# Exploring an antibody interface with an ASCH domain protein

The target, an ASCH domain-containing protein from Nitrososphaerota: MLKCLSLRQPYAELVVDGRKIIETRRWNTNFRGKFLIHASKAIDKQSATLLNIDCSKLTKGAVMGLAFLYDVKKYTSKEDFLADKDKHFSINFSAPKYGFLLKGAKKLNKPIPMLGQLGFFDVYHPTFIYC

The starting antibody Fv: VH: EVQLVQSGPELKKPGASVKVSCKASGYTIADYGTNWVRQAPGQGLEWMGWINIQLDELTYADDFKGRFVFSLDTSVSTAYLQISSLKAEDTAVYYCERLYGIPNWGQGTLVTVSS VL: DIQVTQSPSSLSASVGDRVTITCITSTDIKKQLNWYQQKPGKVPKLLISGASKLQPGVPSRFSGSGSGTDFTLTISSLQPEDVATYYCLQGFSSPLTFGQGTKVEIK

The site combined target strand residues L2 and K34 with loops carrying K106 to I112 and P126. The antibody's heavy chain (HC) made the initial contacts, mostly through CDR-H2, where HC D56 formed a salt bridge with K106 and HC E57 with K34. HC D31 and HC Y32 rested against K110, while HC W50 and HC L99 met P126.

Antibody residues are labelled HC or LC (light chain), and unlabelled residues belong to the target. Numbering runs sequentially along each chain. All structures and binding effects here were computed, and none was measured. Each mutant was built on the baseline, the best design up to that point, and compared with it.

## HC E57→W + LC S94→I

This pair had essentially no predicted effect on binding. HC E57 had touched L2 and paired with K34. Tryptophan gave up the salt bridge but spread across M1, L2, V123, Y124 and P126, while LC I94 reached Y124. The pose shifted, and HC Q54 lost its hydrogen bond to the K110 backbone. The new nonpolar contacts may only have repaid the polar losses, and the baseline stayed.

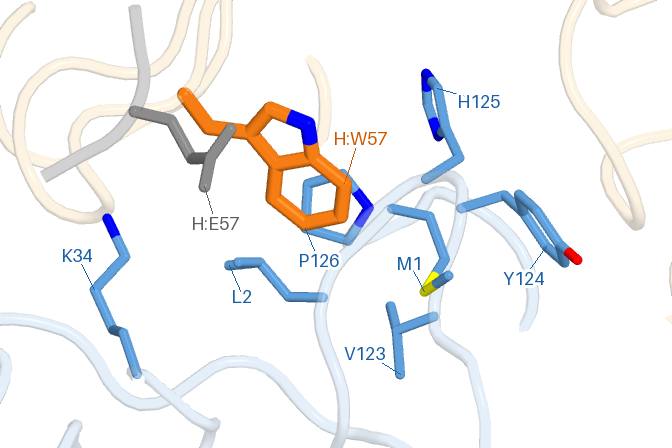
HC E57→W near M1, L2, K34 and V123 to P126, with the old side chain gray, the new one orange and target residues blue. Throughout, dashed lines are the polar contacts of just the one model drawn; only those that persist from model to model count as bonds in the text.

## HC D31→S + HC N35→H + LC L96→Y

The thing to know about this mutant is that it greatly weakened the predicted interaction. Of the original residues, only HC D31 had held a steady contact, with K110. Serine removed a negative charge near that lysine, and the other replacements added bulky rings. No reliable pose emerged, so the contacts could not explain the loss.

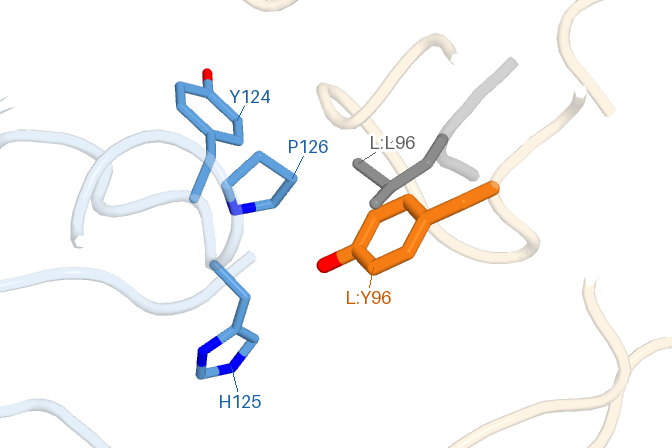
LC L96→Y beside target Y124, H125 and P126.

## HC I53→W + HC L99→T + LC Q32→V

The predicted call here was much stronger binding. HC W53 kept its backbone hydrogen bond to K106 and now also lay against that residue, whose long aliphatic stem can suit an indole ring. The smaller HC T99 retained P126. LC V32 nestled against Y124 and F128, where glutamine had made no steady contact.

Elsewhere, HC N35 gained a hydrogen bond to T127, and HC Y100 met I112 and formed a backbone-to-backbone hydrogen bond with P126. A closer fit around this loop plausibly helped, though no single replacement could take the credit. All three entered the baseline.

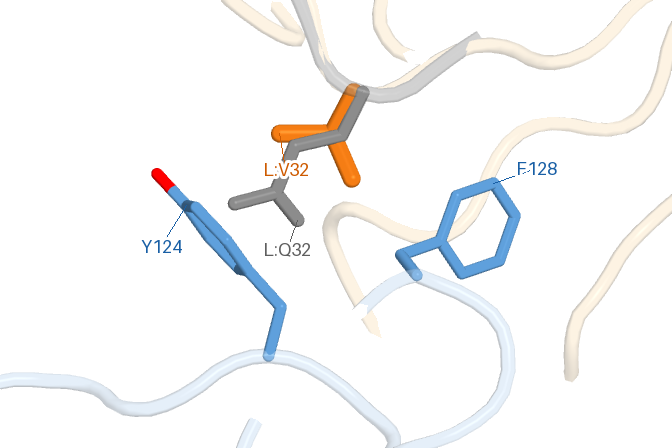
LC Q32→V against Y124 and F128, with the old binder laid onto the new pose.

## HC D31→E + HC P103→F

Adding these replacements made modelled binding weaker. In the new baseline, HC D31 hydrogen-bonded to N109. Glutamate stayed against N109 and K110 but lost that bond, and HC F103 only grazed I129. Despite gains elsewhere, the HC N35–T127 and HC Y100–P126 hydrogen bonds disappeared, as did the HC D56–K106 salt bridge. Removing a rigid proline may have unsettled CDR-H3, but the two effects were not separated.

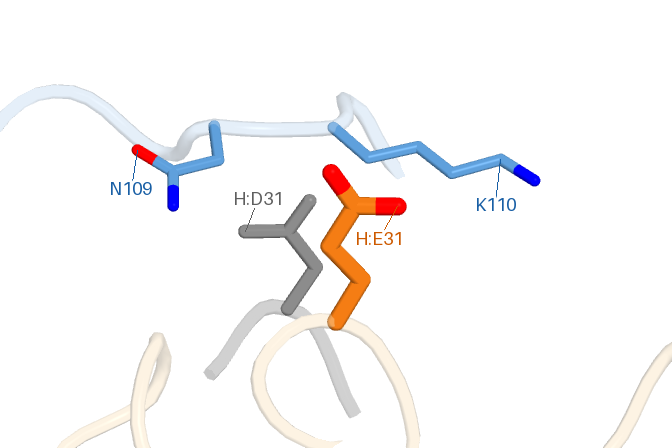
HC D31→E beside target N109 and K110.

## HC D31→V + HC T99→S + LC S49→D

This mutant was flagged as probably looser than the baseline. HC V31 still touched K110 but had no polar side chain to offer N109. HC S99 exchanged its P126 contact for backbone hydrogen bonds with T127, and LC D49 left Y130, merely brushing F128. HC Y100 lost its I129 contact and its backbone bond to P126. New hydrogen bonds, including some from the light chain, apparently did not compensate for the rearrangement.

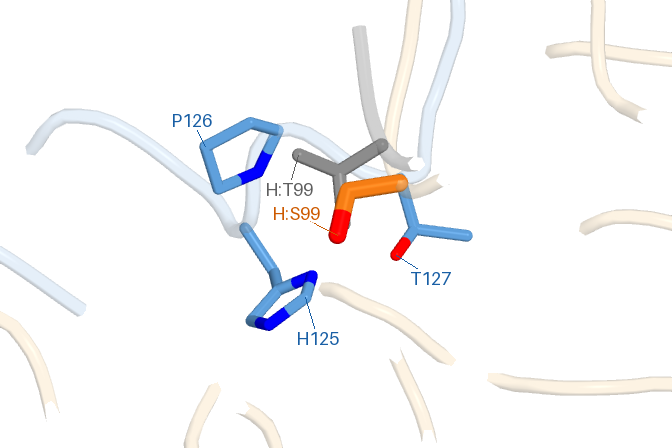
HC T99→S alongside H125, P126 and T127.

## HC Y32→R + LC L89→I

Set against the baseline, this variant was far inferior in predicted binding. HC Y32 had rested on K110, and arginine kept the contact while bringing a positive charge close to that lysine. LC I89 met F128 just as leucine had, and LC G91 gained a backbone bond with H125. Charge repulsion was the likeliest culprit, although the change in branching at LC 89 may also have mattered.

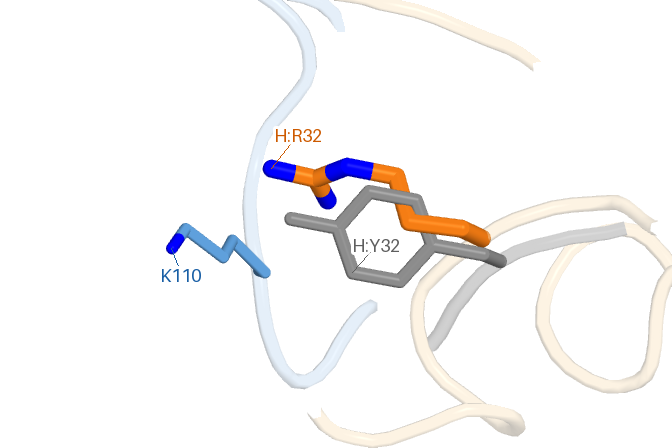
HC Y32→R next to target K110.

## LC S49→L + LC L89→T

For binding to the target, this pair was computed to be strongly unfavorable. Framework residue LC S49 had touched Y130, whereas leucine only skimmed I129. LC T89, shorter and more polar than leucine, lost F128. The heavy chain picked up some contacts but shed hydrogen bonds to N109, T127 and K106. Losing support for both aromatic rings may have disturbed the wider interface.

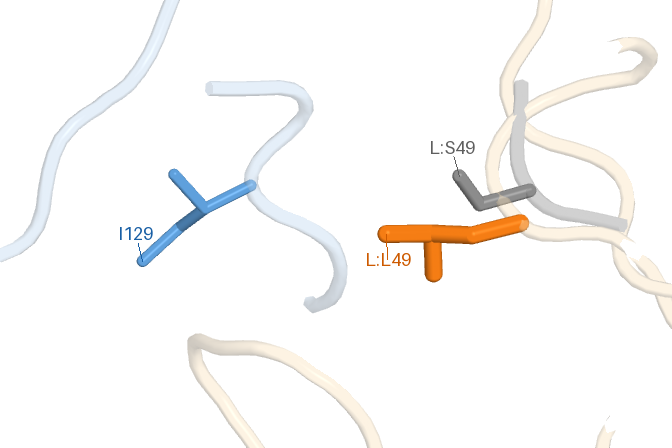
LC S49→L near I129, with the old binder laid onto the new pose.

## LC N34→S + LC G91→R

These replacements sharply weakened the modelled interaction. LC N34 had touched F128 and hydrogen-bonded to Y130, while LC G91 lay at the fringe of Y124, H125 and F128. Serine might have been too short to reach Y130, and arginine too large for the space glycine left. Without a trustworthy pose, both ideas remained guesses.

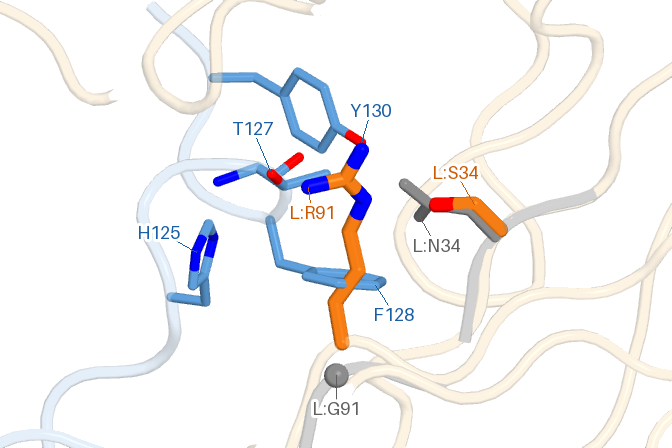
LC G91→R and LC N34→S near H125, T127, F128 and Y130, with the mutant laid onto the earlier design's pose.

## HC G101→L + LC V32→Q

The prediction for this mutant was reduced binding. HC G101 had formed a backbone-to-backbone hydrogen bond with I129, which leucine traded for a glancing contact with Y130. Restoring glutamine at LC 32 kept F128 but lost Y124. The HC N35–T127 bond also went, along with the hold of HC Y100 on I112 and the P126 backbone. This suggested a preference for glycine in CDR-H3, valine against the rings, or both.

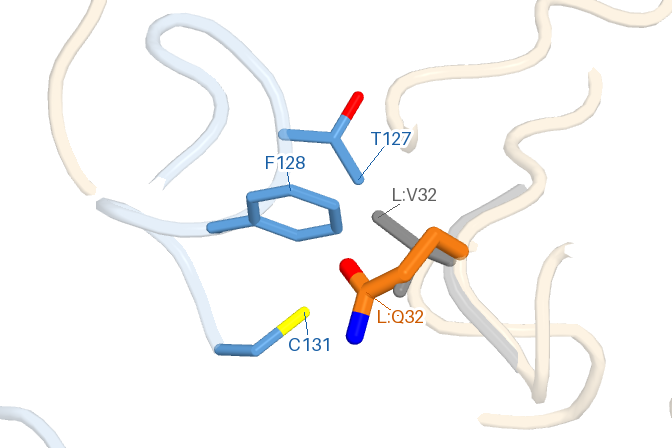
LC V32→Q near T127, F128 and C131, with the old binder laid onto the new pose.

## HC N52→D + LC S94→L

Adding this pair made the expected binding tighter. The contacts offered little explanation: HC 52 had no steady partner before or after, and LC 94 merely swapped a faint touch on M1 for one on H125. Aspartate might have suited the lysine-rich surface at longer range, or helped shape CDR-H2. Both replacements were carried forward.

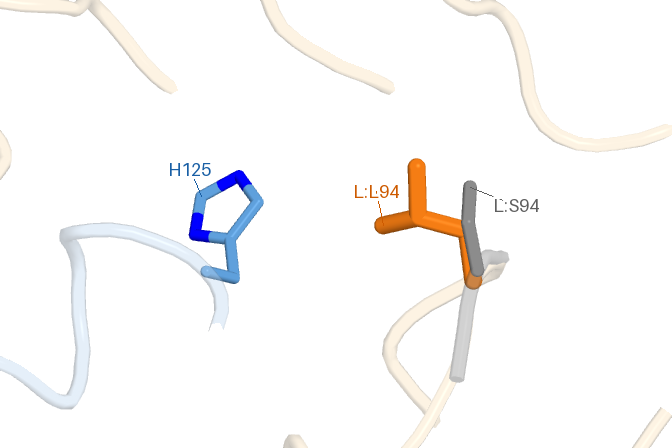
LC S94→L near target H125.

## HC L55→I + HC Y100→F + LC L96→Y

This combination was flagged as probably far looser than the baseline, and it gave no dependable pose. HC L55 had sat against L108 and I112, with its backbone bonded to K34. HC Y100 had contacted I112, I129 and C131 and bonded to the P126 backbone, while LC L96 lay against H125 and F128.

The heavy-chain replacements were modest, moving a branch point and removing a hydroxyl. Both mutants containing LC Y96 had now failed to settle, hinting that tyrosine crowded this spot, though it was never tested alone.

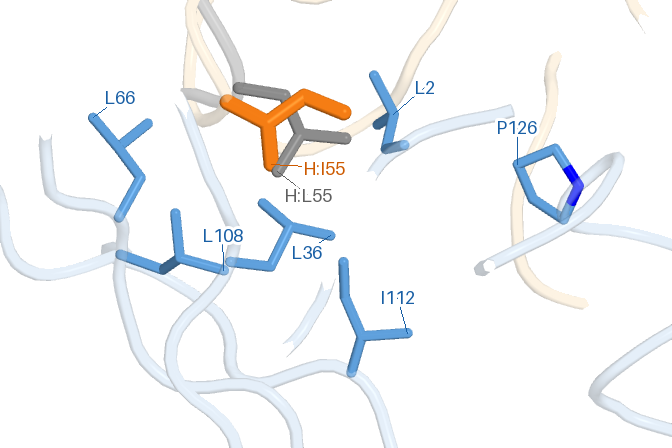
HC L55→I among L2, L36, L66, L108, I112 and P126.

## HC D31→E + LC L94→S

Compared with the baseline, this variant had superior predicted binding. HC E31 touched K110 as aspartate had, and returning to serine at LC 94 removed the faint H125 contact. Those small changes did not explain the gain.

LC L94 evidently was not needed here, which pointed toward HC D52 as the useful part of the earlier pair. Glutamate's earlier setback might have reflected its partner, HC F103, or the different background. This mutant became the baseline.

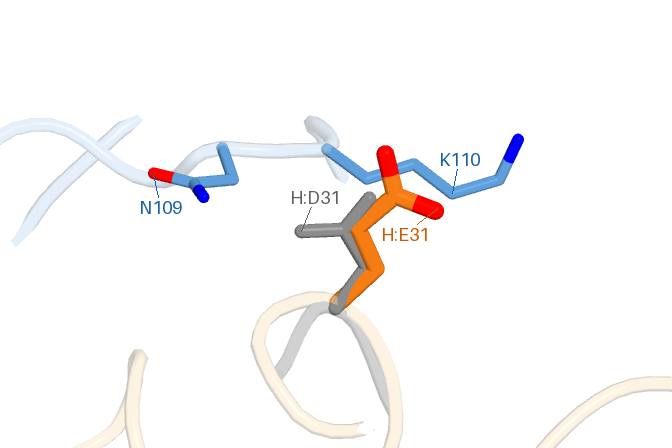
HC D31→E with neighboring target residues N109 and K110.

## HC Y32→E + HC E57→Q + HC Y100→L

This trio was unfavorable for predicted binding. HC E32 replaced tyrosine's close contact and hydrogen bond with a salt bridge to K110. Neutral HC Q57 kept L2 but lost the K34 salt bridge. HC L100 retained I112, P126 and I129 and added Y130, but dropped the backbone bond to P126.

The HC L55–K34 and LC N34–Y130 hydrogen bonds also broke. The new charge pair and added contacts apparently could not cover these losses.

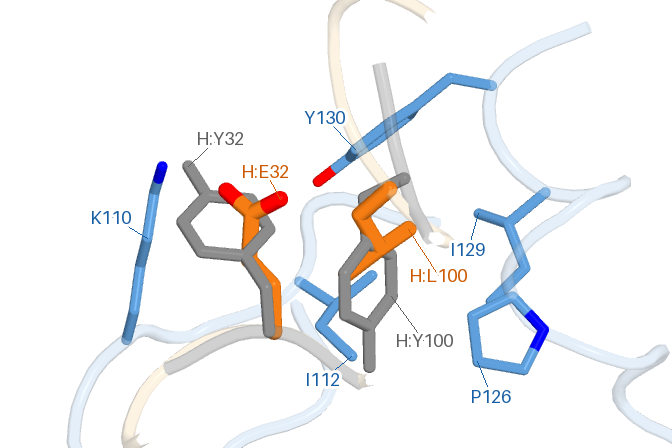
HC Y100→L and HC Y32→E near K110, I112, P126, I129 and Y130.

## LC G50→A + LC F92→R

This mutant left the modelled interaction about where it was. LC 50 had no steady contact as either glycine or alanine. LC R92 lay against M1 and Y124 just as phenylalanine had, perhaps because its long stem and flat guanidinium group could cover a similar surface. Neither replacement was kept.

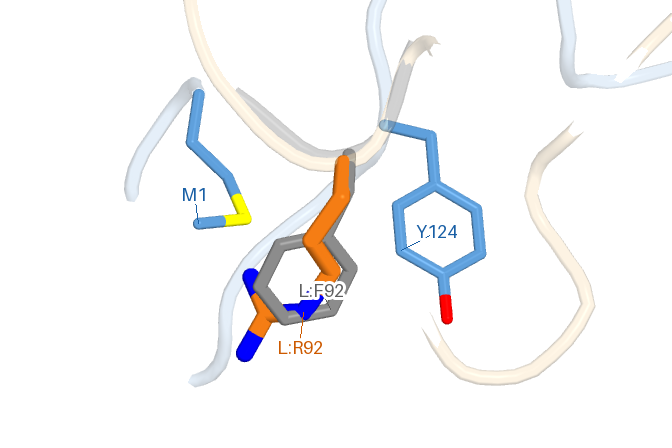
LC F92→R against target M1 and Y124.

## HC Y100→L + LC N34→D + LC G91→S

The predicted call was greatly reduced binding, with no credible pose to inspect. The replacements removed the ring that met I112, P126 and I129, put a charge beside F128 and Y130, and added a side chain near Y124 and H125. HC L100 had allowed a pose before, whereas both mutants altering LC N34 and LC G91 lacked one. Suspicion therefore fell on that pair, without singling out either position.

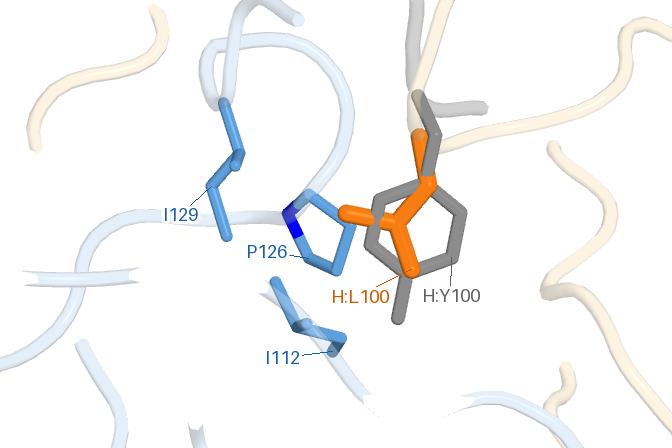
HC Y100→L near I112, P126 and I129, with the mutant laid onto the earlier design's pose.

## The resulting design

The best design overall carried HC D31→E + HC N52→D + HC I53→W + HC L99→T + LC Q32→V. Its predicted binding was far better than the starting antibody's, and its interface was modelled with confidence.

Its sequence: VH: EVQLVQSGPELKKPGASVKVSCKASGYTIAEYGTNWVRQAPGQGLEWMGWIDWQLDELTYADDFKGRFVFSLDTSVSTAYLQISSLKAEDTAVYYCERTYGIPNWGQGTLVTVSS VL: DIQVTQSPSSLSASVGDRVTITCITSTDIKKVLNWYQQKPGKVPKLLISGASKLQPGVPSRFSGSGSGTDFTLTISSLQPEDVATYYCLQGFSSPLTFGQGTKVEIK

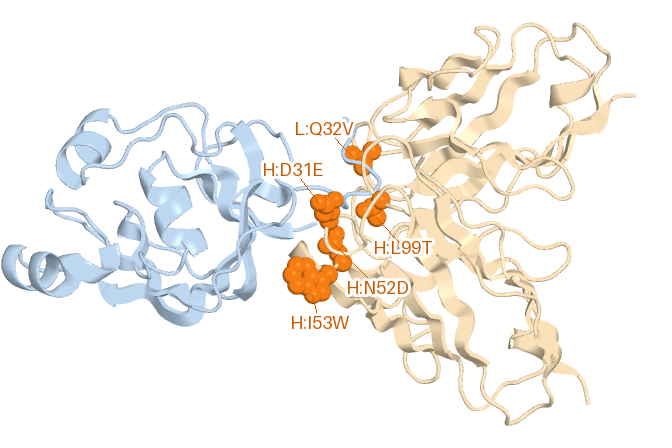
The whole final complex, with the target pale blue, the binder pale orange and side chains that differ from the start shown as orange spheres.

## What this target wants from a binder

Around the target's lysines, the predictions favored acidic and aromatic partners: HC E57 for K34, HC D56 and HC W53 for K106, and HC E31 and HC Y32 for K110. HC Q54 supplied hydrogen bonds to the N109 and K110 backbone, and nonpolar HC L55 covered L108. HC D52 accompanied a gain without a steady contact.

Along the Y124 to Y130 loop, they favored a close fit. HC W50, the small HC T99 and aromatic HC Y100 surrounded P126, while aliphatic LC V32, LC L89 and LC L96 met F128. The neutral amides of HC N35 and LC N34 bonded to T127 and Y130, with little LC S49 also beside Y130. LC 92 and LC 94 appeared more tolerant.

The predictions argued against a positive charge at HC 32, tyrosine at LC 96, and replacing HC P103 or the glycines at HC 101 and LC 91. Because every mutant combined replacements, these preferences remained inferences about a computed interface.